The target is a DUF3368 domain-containing protein from unclassified Anaerolineae.

Target sequence: MVNSSPLILLGRIERLSLLQKLCAELVIPVAVAAEIRAGLQADAAQNWLNDKGATYIRALKKSDEIVTAWDLGAGESEVLTWARSHAGYEAIVDDRAARDCAYALRIPIRGTLGVILLAKKEGLVPRAAPLFHELRNVGWHIHPEVLEMGCKLAGESLE

Starting minibinder: SKEIKELVDAIFEVILPLIETGGPFETQFAALKAVFPPESEREDEVLDDKLFLTRVAKRDGIV

The two are predicted to dock like this:
């Protein structure tokens, strides 16, 4: 289950195919697709959802009340609800509030940087560090210390 | 700079044993913050982001 932020960010660095290659089953909530389609500019996530990504869009009938009690966005609530009720699924989210909910409810989660680390581990990309720098260059306001940690975890230099 | 890298290394060495000791996930984060208390909300957010990424990397067998 993938939220809007990872889709937008991976689209901006032209790496949406990593999700297709890494996931045994890729699922995108309708609420997330609606958020991306409502964007005011043509971006890679919008284009991908209208083409290759369209087959992954799923409607969730309702979010779990225990998840909605955290007052998250519609997309985040659907992503977390799915991952909580479906063994073997992860929620792919970046927001701190969604992360706190997942920790409290023991929902398996991963962020955008974690997708890239796994992609490098699986041999889908030769290095993680260039992709981390691309994410910063496309306007993701992430602290440099977190990028340094990502590179260190990957066994790579910051360059 | 260099001192920041040494702090990152120390945080990494503390995270691994805490994650492996079990217990609720939030308990593991609270234990780490008790050892390395953040001095500000910004520092707290950075610590949380580093912990998030490190836990995912350990779960995946990257580290």
């Amino acid at each position: 289950m993938v939220n809007s932020s990872p889709l937008i960010l991976l689209g901006r660095i032209e790496r949406l195919s990593l999700l297709q290659k890494l996931c045994a089953e890729l699922v995108i909530p309708v609420a997330v697709a609606a958020e991306i389609r409502a964007g005011l500019q043509a971006d890679a996530a919008q284009n991908w959802l209208n083409d290759k990504g369209a087959t992954y869009i799923r409607a969730l009938k309702k979010s779990d009340e225990i998840v909605t009690a955290w007052d998250l966005g519609a997309g985040e609530s659907e992503v977390l609800t799915w991952a909580r009720s479906h063994a073997g699924y992860e929620a792919i989210v970046d927001d701190r509030a969604a992360r706190d909910c997942a920790y409290a409810l023991r929902i398996p989660i991963r962020g955008t940087l974690g997708v890239i680390l796994l992609a490098k581990k699986e041999g889908l990309v030769p290095r993680a560090a260039p992709l981390f720098h691309e994410l910063r260059n496309v306007g993701w306001h992430i602290h440099p210390e977190v990028l340094e940690m990502g590179c260190k975890l990957a066994g790579e230099s910051l360059e | 700079s260099k001192e920041i890298k040494e702090l990152v290394d120390a945080i990494f060495e503390v995270i691994l044993p805490l994650i492996e000791t079990g217990g609720p996930f939030e308990t593991q984060f609270a234990a780490l913050k008790a050892v390395f208390p953040p001095e500000s909300e910004r520092e707290d957010e950075v610590l949380d982001d580093k912990l998030f990424l490190t836990r995912v990397a350990k779960r995946d067998g990257i580290v």

None of these binders has been made or tested; structures and binding effects alike are predictions.

## Candidate 1

Given K5->M, R42->Q, A57->E and I62->P, the binder is expected to fall far short of the starting design, our first incumbent. It cannot be placed reliably on the target, so only the old contacts offer clues. Binder A57 lay against target L153, and I62 against target L117 and K121; a charge and a proline may suit this greasy patch poorly.

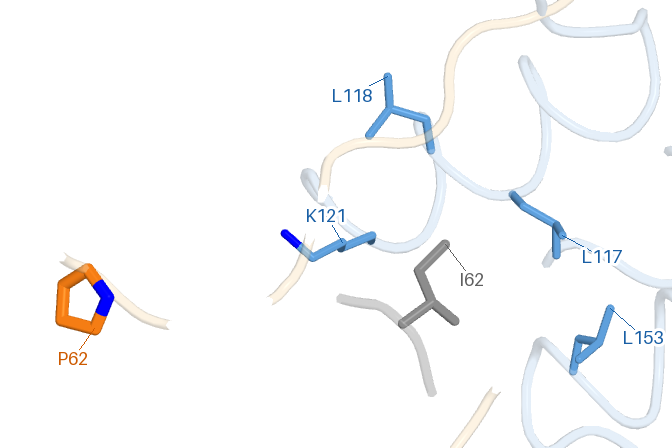
I62->P overlaid on the incumbent's pose near target L117 and K121, with the old side chain gray, the new orange and target residues blue. Each close-up shows one of several predicted models, with close polar atoms joined by dashes; the text counts only contacts that most of the models share.

## Candidate 2

V46->A, A57->G, R59->G and D60->E probably leave the binder holding much less tightly, by prediction. Again the pose is uncertain. Binder R59 and D60 had formed salt bridges with target E90 and R110, and two glycines could also loosen helix 3.

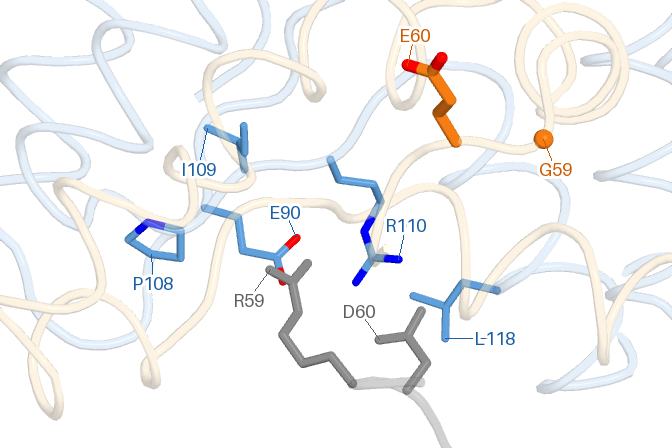
D60->E and R59->G overlaid on the incumbent's pose near target E90 and R110.

## Candidate 3

With F52->E, L53->I, A57->F and D60->W, predicted binding strength shrinks sharply. No dependable pose emerges. Binder F52 had covered target R99 and I109 through G111, while L53 met target L113, L117 and L153, so the hydrophobic center is plausibly disrupted.

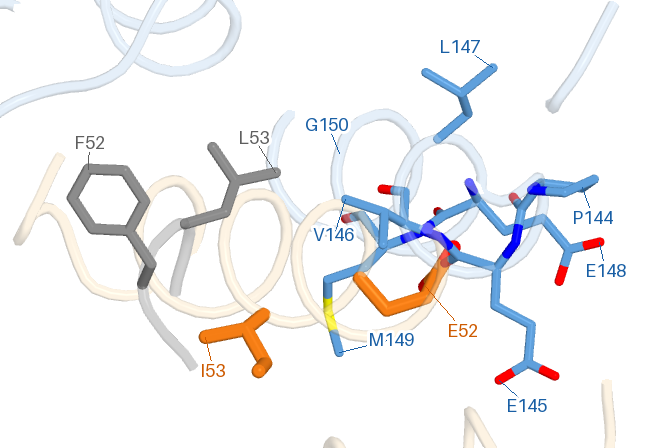
L53->I and F52->E overlaid on the incumbent's pose, with target P144 through G150.

## Candidate 4

For F52->I with D60->L, the computed verdict is strongly unfavorable. The binder gives up both its ring at 52 and the acid that paired with target R110. With no trustworthy pose, I cannot separate the two.

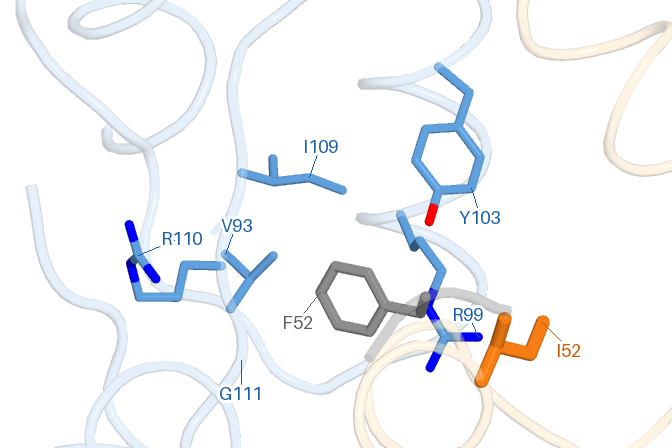
F52->I overlaid on the incumbent's pose near target R99, I109 and R110.

## Candidate 5

Given F29->L and K50->A, the variant is expected to far surpass the incumbent in binding, and it takes over. Position 29 has no lasting target contact either way. Binder K50 lay against target E145 and M149, bridging to the former, whereas alanine only grazes M149. Binder I4 now reaches target P144 and E148, and K5 reaches E148. Perhaps removing the long lysine lets helix 1 settle in, though the mutations are not tested apart.

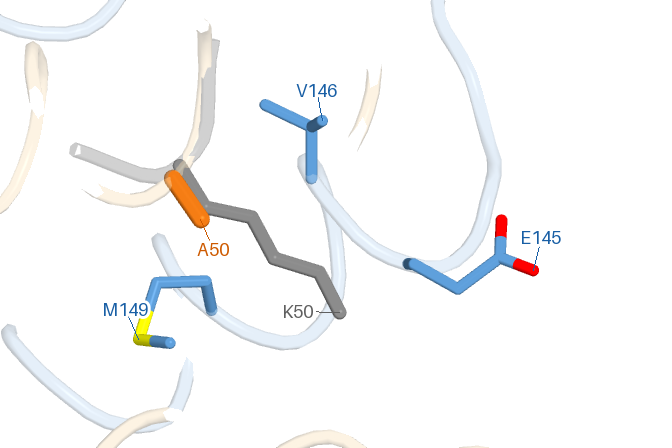
K50->A near target E145, V146 and M149.

## Candidate 6

I4->R, D48->Y, D49->W and T54->W are predicted to leave the binder gripping less tightly. Binder R4 adds salt bridges to target E148 and E159, Y48 hydrogen-bonds to target D100, and W54 rests on target L153. But binder W49, despite broad hydrophobic contact, forfeits the salt bridge to target R99, and V8 loses target E145. The added bulk may unseat the helices.

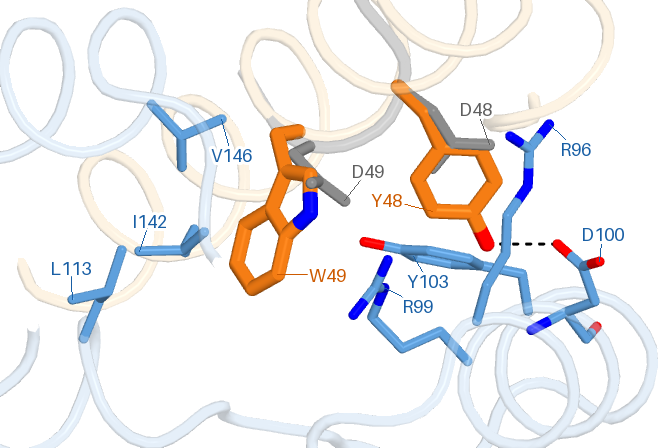
D49->W and D48->Y near target R96, R99, D100 and L113.

## Candidate 7

With E13->P, D44->E, D48->Y and T54->V, predicted binding strength grows, and this becomes the incumbent. Binder D48 bridged to target R99 but sat near the like-charged D100; tyrosine lies along target R96, R99 and D100, hydrogen-bonding to the last. Binder E44 gains a salt bridge with target R96, and V54 nestles against target M149 and L153, which threonine only brushed. P13 stays off the interface. Relieved repulsion and better hydrophobic fit could both contribute.

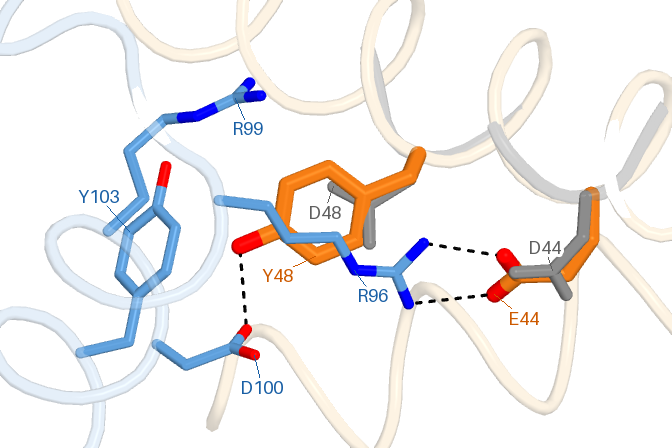
D48->Y and D44->E near target R96, R99 and D100.

## Candidate 8

The computed call on D49->N, V54->F, R55->E and D60->N is strongly unfavorable for binding. The binder's asparagines keep only hydrogen bonds where aspartates had salt bridges to target R99 and R110, suggesting that charge matters. Binder F54 loses target M149, and E55 gains a hydrogen bond to target Y103 that evidently cannot compensate.

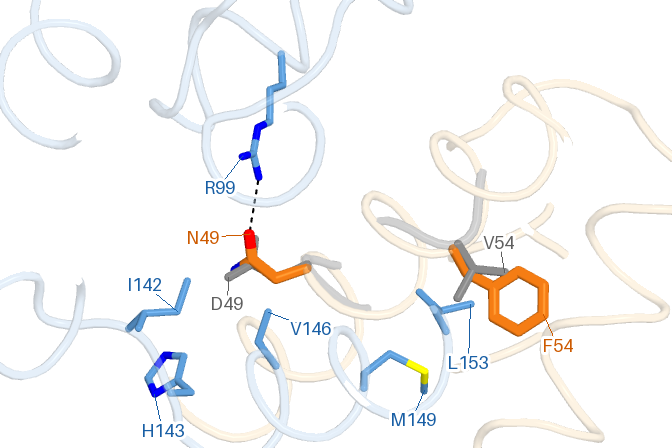
D49->N and V54->F near target R99, V146, M149 and L153.

## Candidate 9

Given E44->R, R59->Q, D60->V and I62->T, binding is expected to fall well below the incumbent's. The binder's salt bridges to target R96, E90 and R110 vanish, although Q59 still hydrogen-bonds to E90. Binder V60 leans on target L117, L118 and K121, but T62 lets go of L117 and K121. Hydrophobic contact at 60 seems a poor substitute for charge.

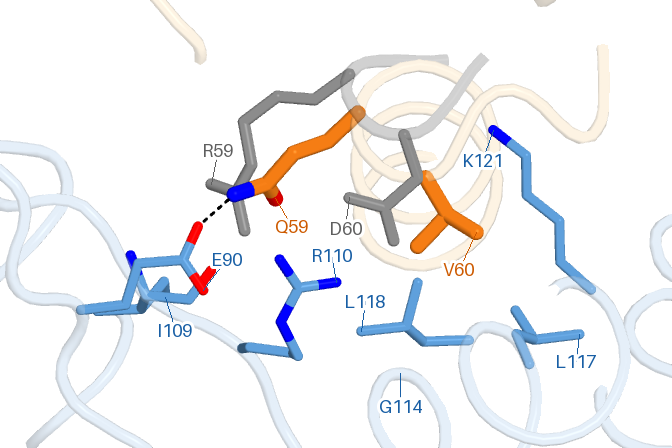
D60->V and R59->Q near target E90, R110, L117 and K121.

## Candidate 10

E26->F and F52->H probably leave modelled binding about as tight, so the incumbent stays. Binder H52 keeps target R99 and I109 and hydrogen-bonds to Y103, but loses R110 and G111. Binder F26 newly covers target D100, Y103 and A104. Either another flat ring serves at 52, or a gain masks a loss.

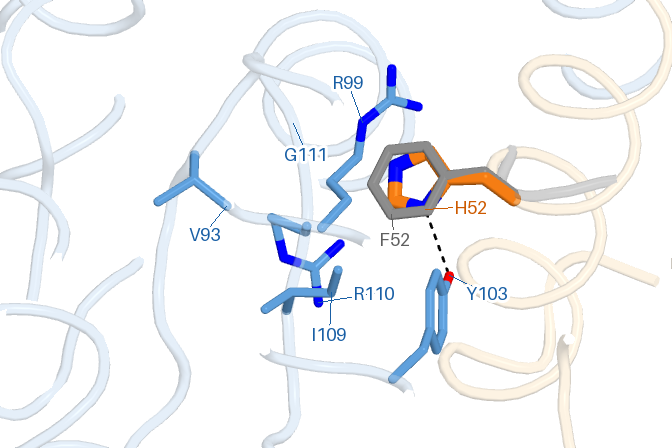
F52->H near target R99, Y103 and I109.

## Candidate 11

For the F25->H, V54->F variant, predicted binding weakens. Binder residue 25 still touches target Y103, and 54 still touches target M149 and L153, so direct contacts explain little. Binder V8 does lose target E145 and K152, hinting that a large residue at 54 nudges helix 1.

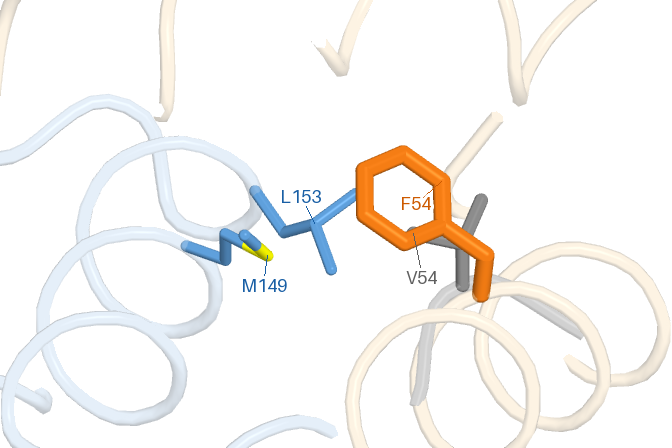
V54->F beside target M149 and L153.

## Candidate 12

For D60->N with I62->K, the binding prediction is strongly unfavorable. Binder N60 reduces the salt bridge with target R110 to a hydrogen bond. K62 abandons target L117 and K121, possibly repelled by that lysine, and binder V63 slips off target L153.

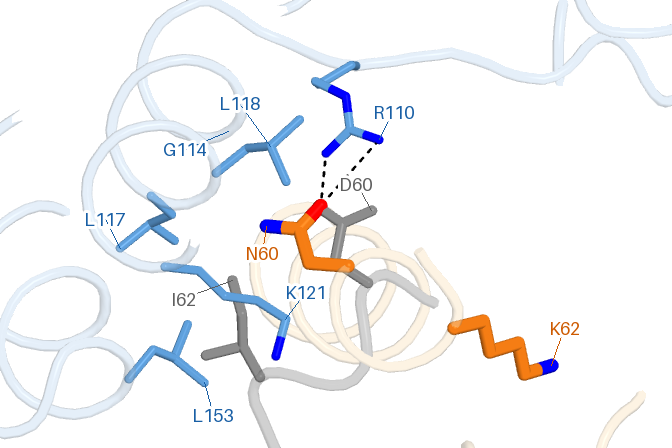
D60->N and I62->K near target R110, L117 and K121.

## Candidate 13

Given V8->I, D49->A, V54->F and R59->E, the variant is expected to trail the incumbent by a wide margin. Binder I8 and F54 keep their predecessors' partners. A49, however, loses the bridge to target R99, and E59 loses both target E90 and the backbone of I109. Those polar losses are the likelier cause.

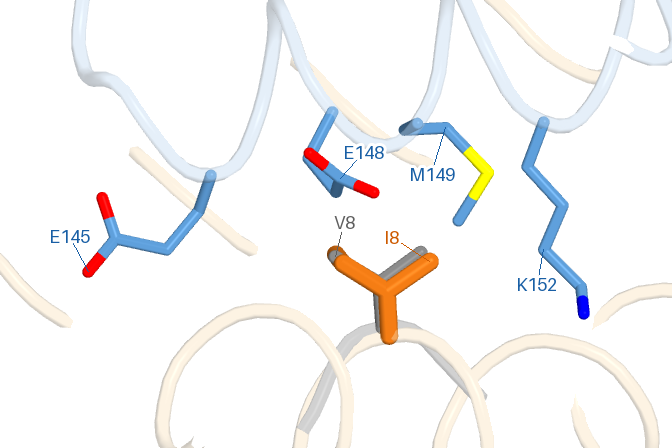
V8->I near target E145, E148, M149 and K152.

## Candidate 14

I11->M, V46->D, L53->Y and R59->S are predicted to loosen the binder's hold. Binder Y53 keeps target L113 and gains V146 but loses L117, M149 and L153, suggesting a poorer fit than leucine. Binder D46 hydrogen-bonds to target H143 yet sits beside the acidic E145. S59 makes no lasting contact, and M11, like isoleucine, only skims target M149.

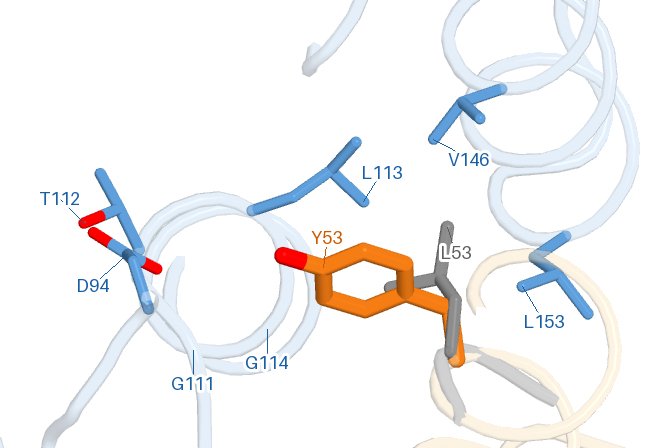
L53->Y near target L113, V146 and L153.

## Candidate 15

With I4->E and Y48->H, computed binding strength drops. Binder E4 puts a negative charge beside target E148, where isoleucine fitted snugly. H48 hydrogen-bonds to target R96, R99 and D100 but lies against only R96. Repulsion, the smaller ring or both may be responsible.

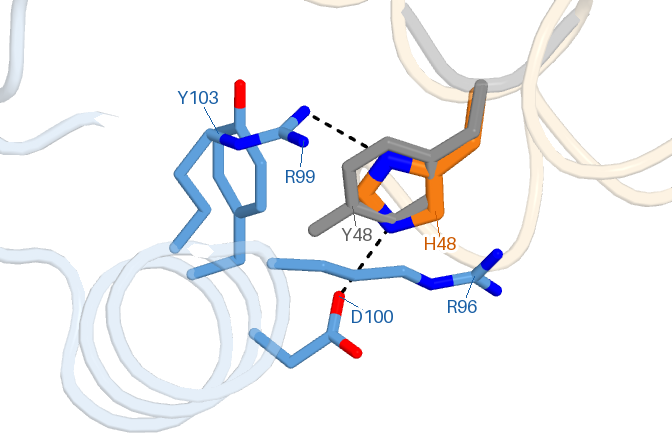
Y48->H near target R96, R99 and D100.

## Candidate 16

The predicted effect of K5->R, F12->Y, E44->D and E45->D on binding is roughly neutral, and the incumbent stands. Binder R5 keeps target E148, Y12 keeps target M149, K152 and L153, and D44 still bridges to target R96. D45 trades a hydrogen bond with target H143 for a bridge to R96. The chemistry is largely conserved.

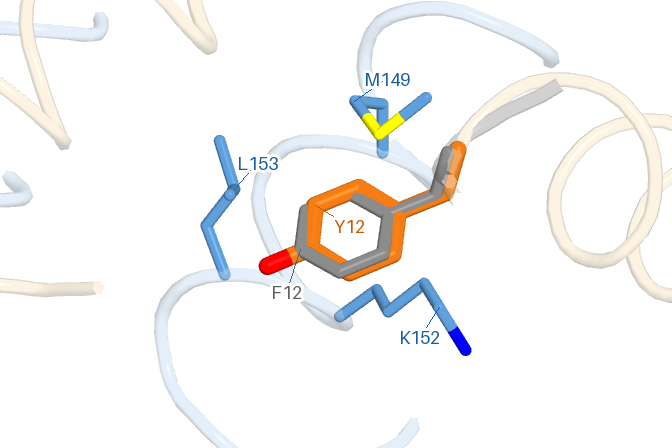
F12->Y near target M149, K152 and L153.

## What the target wants

The best design is candidate 7, predicted to bind far better than the start, with a confidently modelled interface. It carries F29->L, K50->A, E13->P, D44->E, D48->Y and T54->V.

Final sequence: SKEIKELVDAIFPVILPLIETGGPFETQLAALKAVFPPESEREEEVLYDALFLVRVAKRDGIV

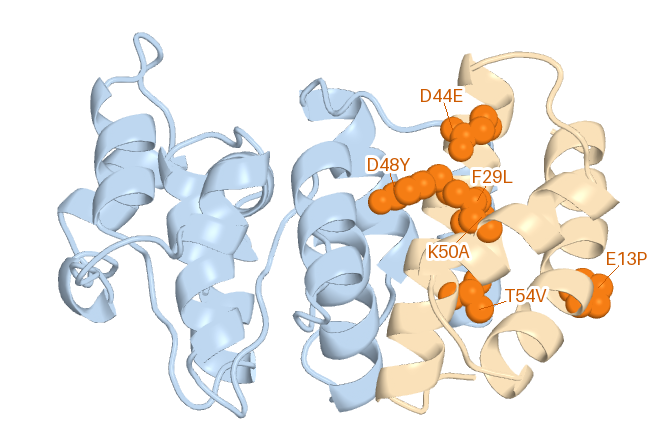
The final complex, target pale blue and binder pale orange, with side chains changed from the start as orange spheres.

Since mutations always came in groups, the lessons for single positions are inferences. The predictions favor a hydrophobic center on binder helix 3: a flat ring at 52 against target R99 and I109, leucine at 53 against target L113, L117, M149 and L153, and small residues at 50, 54 and 57. Binder I62 extends this surface, while I4, V8 and an aromatic at 12 cover the target helix from P144 to L153.

Around that center, they favor matched charges: binder acids at 44, 49 and 60 for target R96, R99 and R110, and arginine at 59 for target E90. Tyrosine at binder 48 suits the mixed charges near target D100. They disfavor removing the charges at 49, 59 or 60, large rings at 54, polar residues at 62, and acids beside target E145 or E148.